Engineer: An arginine on one of the target's helices sits among side chains from both chains of the starting antibody Fv. The target is an AsnC/Lrp ligand binding domain-containing transcription regulator from the Streptomyces violaceusniger group.

Target sequence: MIHAVVLISVRDESAIGAVARRVETSVHVNYVQAVRGSYNVMALVNVASHAELAFLTGIECERTEGVKDIVTHIVSCSLEGCACEPELGWLFRD

Starting Fv: VH: EVQLVESGGGLVQPGGSLRLSCAASGYTIKIYKINWVRQAPGKGLEWVGDINIFFGFTNYNQNFKDRFTISRDKSKNTAYLQMNSLRAEDTAVYYCARQERNKNDRKLSYYWGQGTLVTVSS VL: DIQMTQSPSSLSASVGDRVTITCRASESVGDDLFVTLNWFQQKPGKAPKLLIYSASKLQSGVPSRFSGSGSGTDFTLTISSLQPEDFATYYCHQDWSLDEAFGQGTKVEIK

Computed backbone of the complex, before any changes:
């Protein structure tokens, strides 16, 4: 399993709802939250391969109307547990 | 079973401060969002803001943004609402709530605490 | 942010009546695929209870006399045959945008 944090920016804040709801429908997505900042939707994903990750980000996420940009951070541990806290801390340290 | 318990309500004078707590239990999931919602006596529900317990992201109703701060202690599964410069119109029952969509059928669940009363009075 | 306006503010009805409550959003709370417009019931002294989610989907355990409809900015909650236990205040709610919002409420009183 590959675990990743997918950060999505939108062209317009009015698209946040649609993007979040669309991304939530993927079987690979365990958690979605709308956020305020440089990125607007955060998704926690689990995929079996780098090819599946590329499909998720390139087809399921980038094809969603209103998506401007996507950044993906692969993490070494399960995102549902506490083991990823050190890796995730740097993503949200500002 | 998900349980949410608010505490910290009470009587406070205008201009005073108060911190409310929302303790969550009955969940194994560590990554979730808590909403604060208030209701003045005889009035409707008003969304105050939210926080992600794990990440700490916050969003605020702009009417409260400069006086209220939402924070959390993720080790205690607890959200906080710090209210400053309190006014008589801040008198309300304050609820915390968690929404959850089931991944498989996308059914919405919405869990509420019992509420805690804040009274701002001379 | 999206403002939610309910109509009427209050109503009085008899058991068995059909009751209709409307909710108007200042901006769309959905698109052609998704909508996040919810209806809550609140009885005196109690926390709210979710009745309808996604504009029209009935929450588990909610009687089938409750229904919701609408899209875009205009939504309706209907109680097809009002029962004594249905006197309460009803709120529409949206979580489509970053800033959630409730309508001001509609109080339903039984004559």

How does the antibody meet that arginine?

Analyst: All structures and binding effects here are computed, and none has been checked by experiment. Numbering is sequential along each chain; antibody residues carry HC (heavy chain) or LC (light chain), and unprefixed residues are the target's. The arginine is Arg21. LC Phe34, LC Thr36 and LC Trp96 rest against it, with the like charge of HC Arg101 nearby. The starting Fv is our reference until a trial improves on it.

Engineer: What happens with LC T36D in CDR-L1 and LC D95S in CDR-L3?

Analyst: Predicted affinity increases, and this becomes the reference. LC Asp36 forms a salt bridge with target Arg21, where threonine only packed. LC Ser95 makes a backbone hydrogen bond to the same arginine, which the old aspartate hardly reached, and LC Asp32 now pairs with Arg22. Acidic partners plausibly suit this basic helix, though the two mutations share the credit.

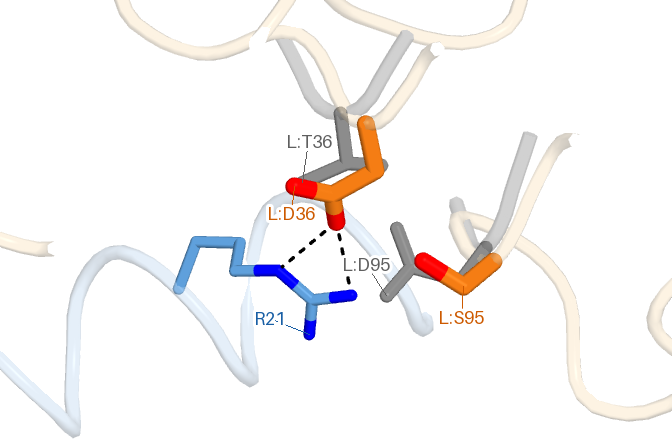
LC T36D and D95S beside target Arg21, with old side chains gray, new ones orange and target residues blue. The close-ups each come from a single predicted structure, whose polar contacts are dashed; some don't hold up in repeat predictions, and the text doesn't count them.

Engineer: And LC S95V with LC L98E, both in CDR-L3?

Analyst: The pair is strongly disfavored by the calculation. LC Val95 keeps the backbone bond. LC Glu98 gains a salt bridge to Arg36, but gives up leucine's packing on Ile16, Ala34 and Val35 and approaches the negative Glu13. A charge on this largely nonpolar patch is the likelier cause.

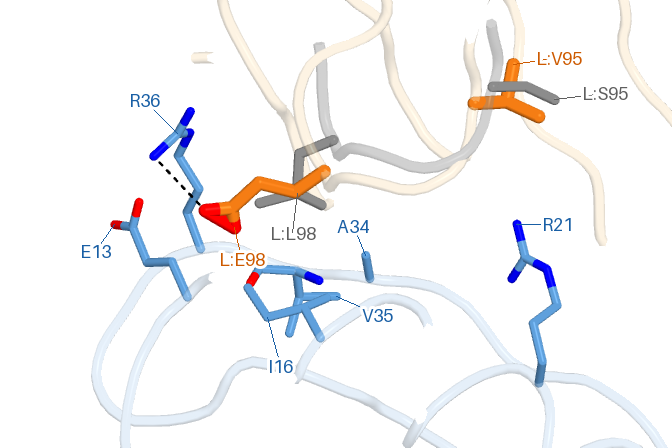
LC L98E and S95V with target Glu13, Ile16, Arg21, Ala34, Val35 and Arg36.

Engineer: How about HC K103Y in CDR-H3, with LC S95D?

Analyst: That design is less likely to bind, by the model. HC Lys103 donates hydrogen bonds to the backbone of Glu24, Ser26 and Val29, a good use of an amine at a helix end. Tyrosine trades these for packing around Asn30 and Tyr31 and a bond to the Val32 backbone. LC Asp95 also loses the bond to Arg21, so either mutation could be responsible.

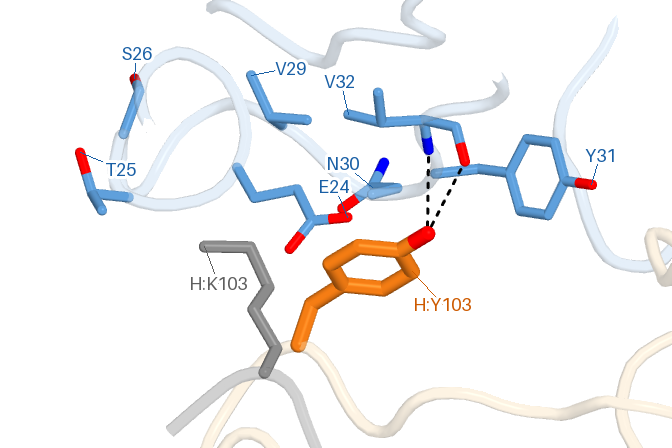
HC K103Y with target Glu24, Thr25, Ser26 and Val29 through Val32.

Engineer: What does LC S95A do alone?

Analyst: Predicted affinity is essentially unchanged, so serine stays. Alanine makes the same backbone bond to Arg21, suggesting that the hydroxyl is dispensable.

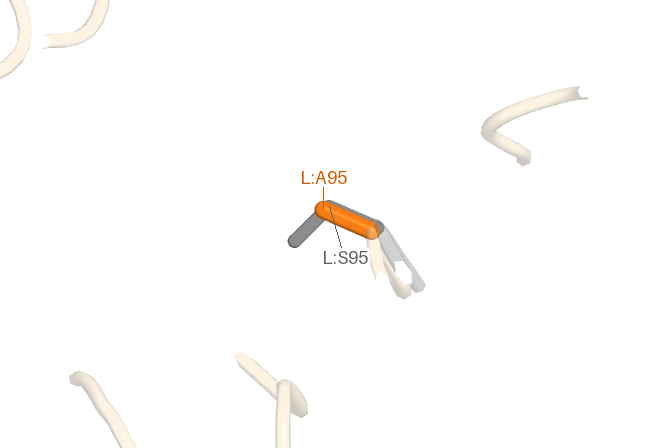
LC S95A, with no target residue near enough to draw.

Engineer: Take HC Y110F in CDR-H3 and LC K57N in CDR-L2.

Analyst: The calculation has no real preference, and neither is kept. Neither position holds a lasting contact with the target, before or after.

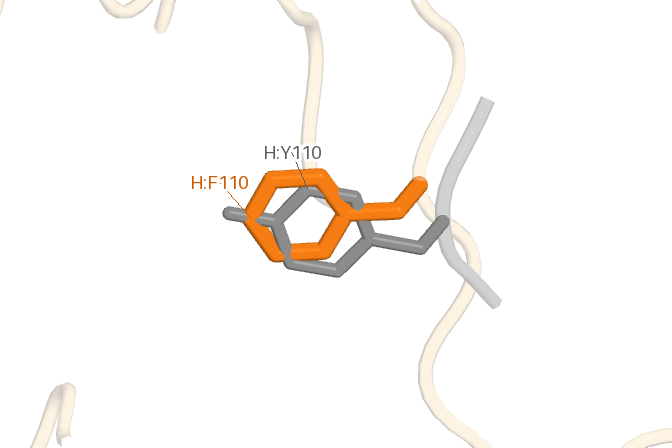
HC Y110F, with no target residue within drawing range.

Engineer: What about LC F34I in CDR-L1 with LC L98F?

Analyst: Together they are predicted to bind much worse. LC Ile34 still lies against Arg21, Arg22 and Thr25, while LC Phe98 loses Val35. The salt bridge from LC Asp99 to Arg36 disappears, as does LC Trp96's packing on Gly17. The larger ring may displace CDR-L3, although removing the ring at LC position 34 could also matter.

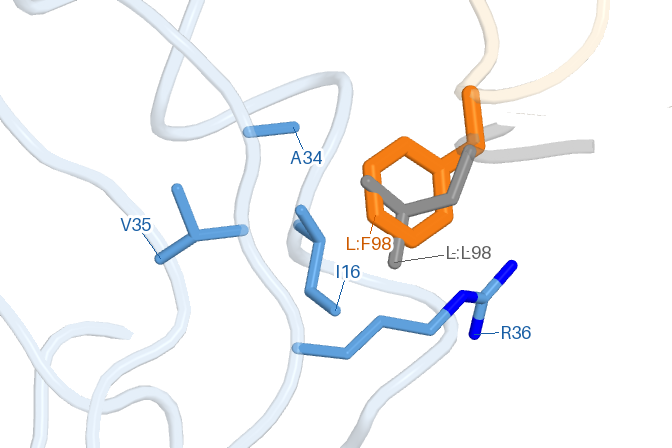
LC L98F with target Ile16, Ala34, Val35 and Arg36.

Engineer: How do HC I29S in CDR-H1 and HC R106I in CDR-H3 fare?

Analyst: They are favored by the calculation, and both enter the reference. HC Ser29 hydrogen-bonds to Glu80 in a target loop, where isoleucine had no stable contact. Replacing HC Arg106 removes a positive charge near Arg21 but also a salt bridge to Glu24. HC Arg101 takes over that bridge and packs on Arg21. This trial cannot separate the two contributions.

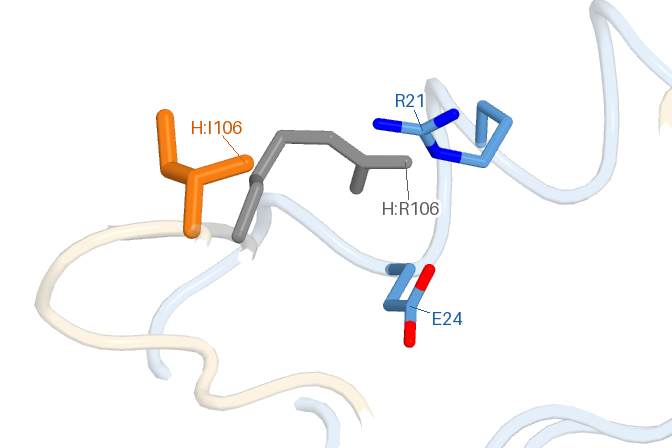
HC R106I with target Arg21 and Glu24.

Engineer: What follows from HC N52D in CDR-H2?

Analyst: Predicted affinity decreases sharply. HC Asn52 hydrogen-bonds to both Tyr31 and Gln33 on a target strand, and aspartate keeps only the Tyr31 bond. Nearby, HC Phe54 loses Phe92, and HC Phe55 loses Leu79 and Leu91. An amide can both donate and accept hydrogen bonds, whereas a carboxylate only accepts, which may unsettle the loop.

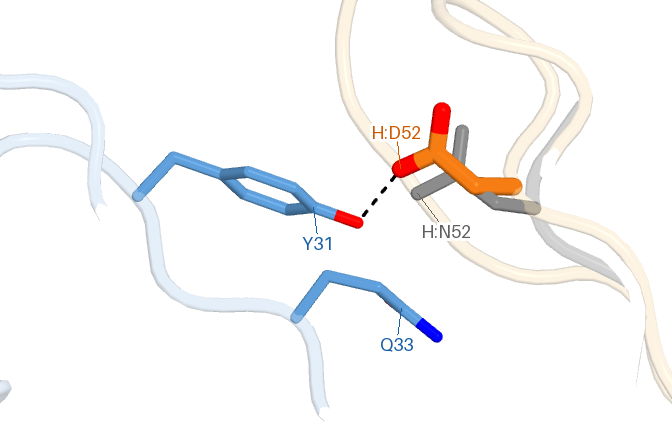
HC N52D with target Tyr31 and Gln33.

Engineer: And LC D36R?

Analyst: The model makes this far less likely to bind. The salt bridge to Arg21 gives way to one with Glu24, and HC Phe55 and HC Phe57 lose their contacts with Arg93. The new bridge apparently cannot compensate for putting a positive residue where Arg21 had an acidic partner.

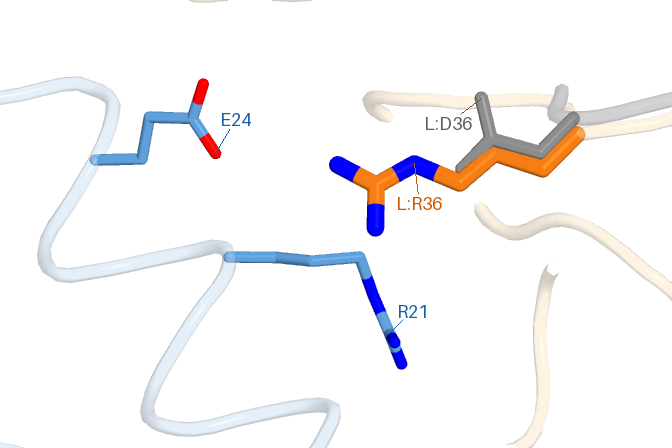
LC D36R with target Arg21 and Glu24, the old binder overlaid on the new pose.

Engineer: What comes of HC N52L with LC L98I?

Analyst: The combination is predicted to bind worse. HC Leu52 touches Tyr31 and Gln33 but cannot hydrogen-bond to them, and HC Phe55 loses its backbone bond with Arg93. LC Ile98 covers Ile16, Ala34, Val35 and Arg36, retaining the leucine's contacts, so suspicion falls mainly on the missing amide.

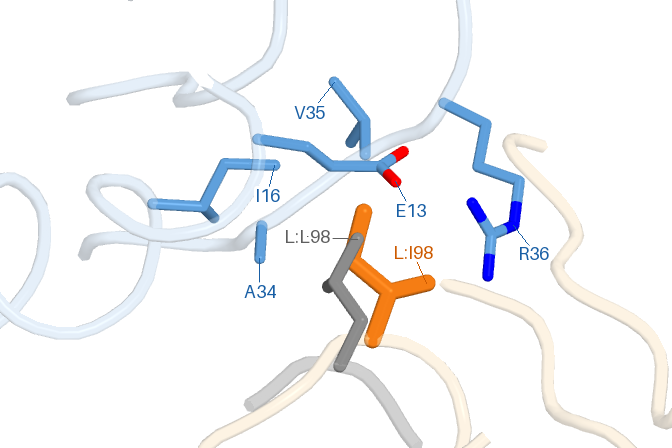
LC L98I with target Glu13, Ile16, Ala34, Val35 and Arg36.

Engineer: Then HC N52M by itself?

Analyst: The calculation heavily disfavors it. Methionine only packs on Tyr31, with both hydrogen bonds gone, and the neighboring phenylalanines again lose contacts with Leu79, Phe92 and Arg93. Taken with aspartate and leucine, this suggests that a small, neutral amide helps seat CDR-H2.

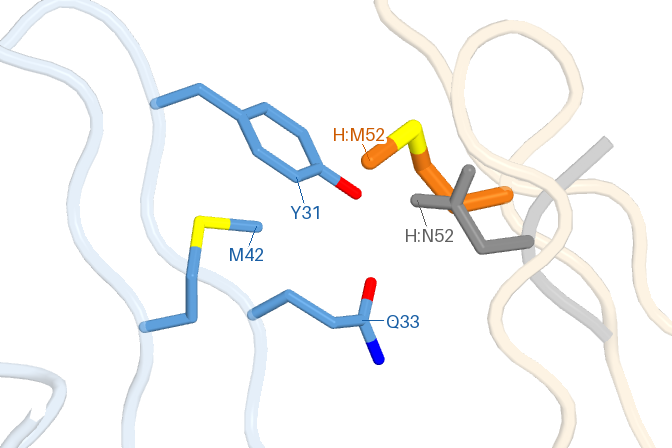
HC N52M with target Tyr31, Gln33 and Met42.

Engineer: What does LC D31L do in CDR-L1?

Analyst: It brings a large decrease in predicted affinity. The aspartate only grazes Ala18 and Arg22, while leucine packs on Ala18. HC Arg101 also loses its contacts with Arg21 and Glu24. Removing a negative charge near the basic helix may be costly, but the local contacts hardly explain so large a drop.

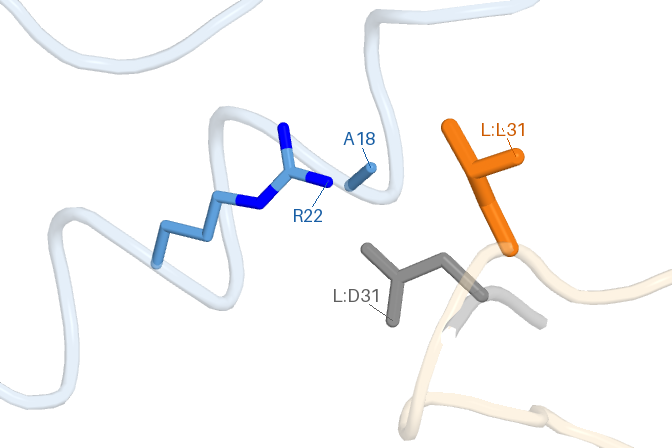
LC D31L with target Ala18 and Arg22.

Engineer: And LC S97G in CDR-L3?

Analyst: This one is predicted to bind better and becomes the reference. Serine has no persistent contact, while glycine just brushes Ile16, Gly17 and Ala34. LC Trp96 gains packing on Arg21, HC Lys33 on Gln33, and HC Phe57 on Leu91. Glycine's small size and backbone freedom may let the antibody settle closer.

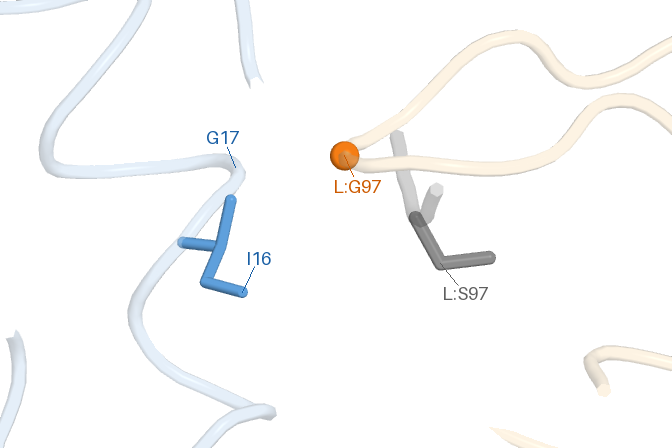
LC S97G with target Ile16 and Gly17.

Engineer: How does the CDR-H2 pair HC F54W and HC F55M compare?

Analyst: Predicted affinity decreases. HC Trp54 lies on Gly81 and Cys82 instead of Phe92. HC Met55 keeps Met42, Leu44 and Phe92, but loses Leu91 and the backbone bond with Arg93. The bond from HC Ser29 to Glu80 goes too. The phenylalanines seem to fit this hydrophobic surface better, though their separate roles are unresolved.

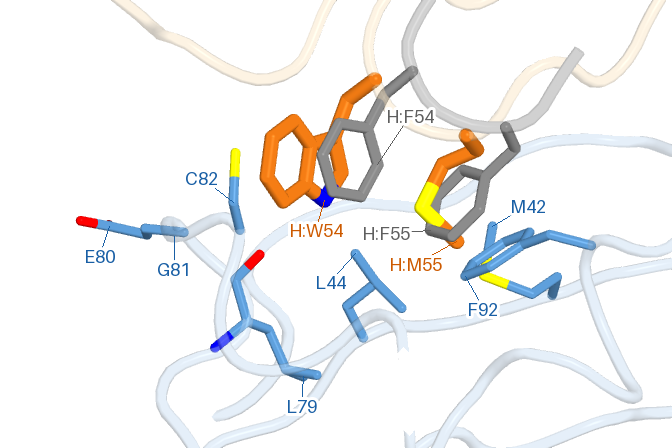
HC F55M and F54W with target Met42, Leu44, Leu79 through Cys82, and Phe92.

Engineer: What about LC Q59K in CDR-L2?

Analyst: By the model, it is about as likely to bind as the reference and is not kept. Neither side chain engages the target consistently.

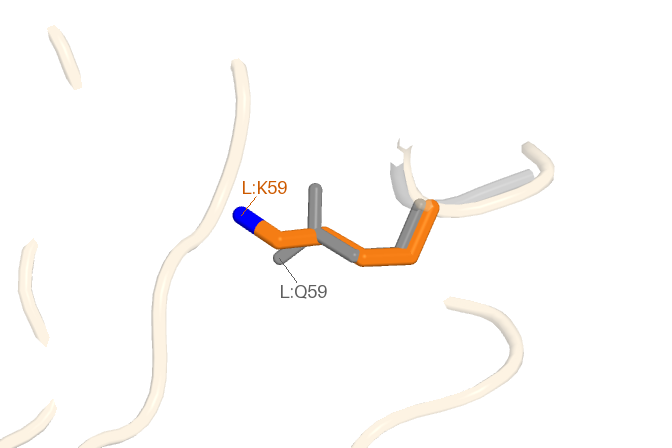
LC Q59K, with no target residue close enough to show.

Engineer: And HC N102P in CDR-H3?

Analyst: Predicted affinity holds level, so asparagine stays. Neither residue makes a lasting target contact, and the loop seems to tolerate proline's constrained backbone.

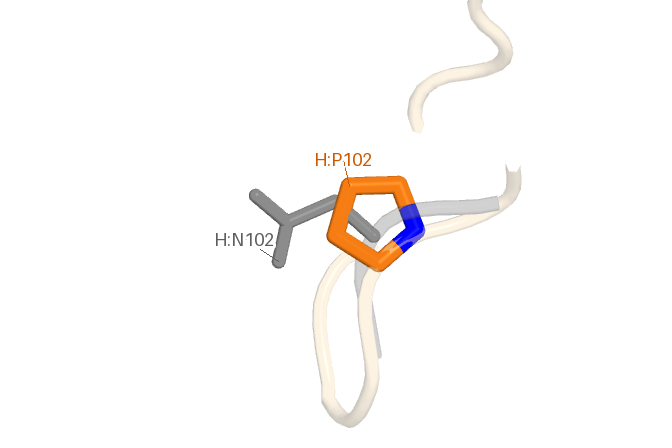
HC N102P, with no target residue near enough to appear.

Engineer: Suppose HC I106R is combined with LC Q59K.

Analyst: The design is predicted to bind about equally well, and the reference stands. Unlike isoleucine, HC Arg106 bridges to Glu24, but it brings like charge near Arg21, perhaps canceling the benefit. Since LC Q59K is neutral alone, this suggests that the earlier gain owes more to HC Ser29 than to HC Ile106.

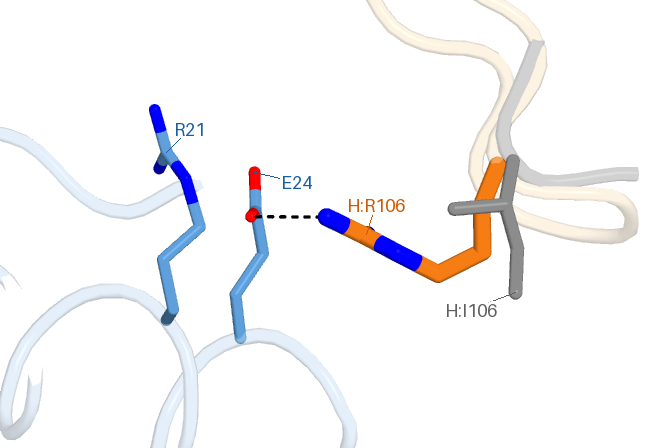
HC I106R with target Arg21 and Glu24.

Engineer: What about HC I106F with LC D31E?

Analyst: The calculation disfavors them. HC Phe106 adds packing on Glu24 and Thr25. However, LC Asp31 forms a salt bridge with Arg22 in the current reference, and the longer glutamate holds no contact. Side-chain length may matter as well as charge, although the phenylalanine could contribute to the loss.

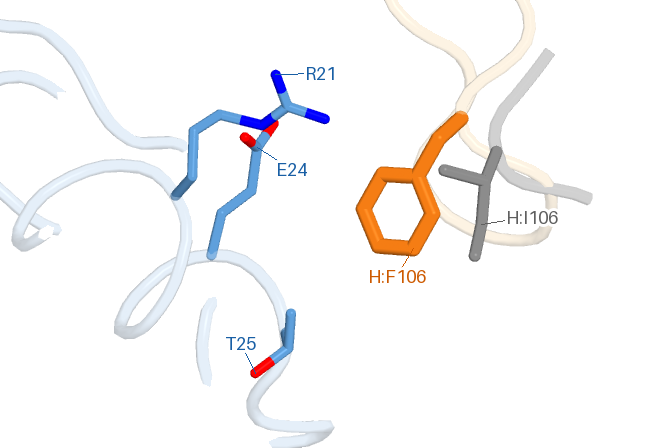
HC I106F with target Arg21, Glu24 and Thr25.

Engineer: Which design comes out best overall?

Analyst: The one carrying HC I29S and R106I with LC T36D, D95S and S97G. It is predicted to bind far better than the starting Fv, with a confidently modeled interface.

Final Fv: VH: EVQLVESGGGLVQPGGSLRLSCAASGYTSKIYKINWVRQAPGKGLEWVGDINIFFGFTNYNQNFKDRFTISRDKSKNTAYLQMNSLRAEDTAVYYCARQERNKNDIKLSYYWGQGTLVTVSS VL: DIQMTQSPSSLSASVGDRVTITCRASESVGDDLFVDLNWFQQKPGKAPKLLIYSASKLQSGVPSRFSGSGSGTDFTLTISSLQPEDFATYYCHQSWGLDEAFGQGTKVEIK

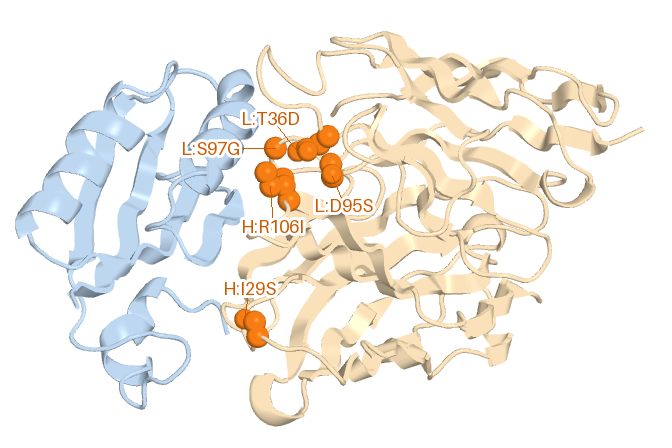
The whole final complex, with the target pale blue, the binder pale orange and side chains that differ from the start as orange spheres.

Engineer: So what does this target want from a binder?

Analyst: At the basic helix, the predictions favor aspartates: LC Asp36 for Arg21, and LC Asp31 and LC Asp32 for Arg22, with LC Phe34 and LC Trp96 packing alongside. They favor serine or alanine at LC 95 and glycine at LC 97. LC Leu98 suits the nonpolar patch at Ile16, Ala34 and Val35, while LC Asp99 pairs with Arg36.

On the heavy chain, they favor the amide of HC Asn52 for Tyr31 and Gln33, and HC Phe54, HC Phe55 and HC Phe57 over the surface formed by Met42, Leu44, Leu91 and Phe92. HC Ser29 supplies a hydroxyl for Glu80, HC Arg101 pairs with Glu24, and HC Lys103 bonds to the target backbone at the helix end.

The predictions argue against a positive charge at LC 36, leucine at LC 31, and acidic or nonpolar replacements for HC Asn52. Less certainly, because those mutations come in pairs, they argue against charge or a bulky ring at LC 98 and against replacing HC Lys103 or the CDR-H2 phenylalanines.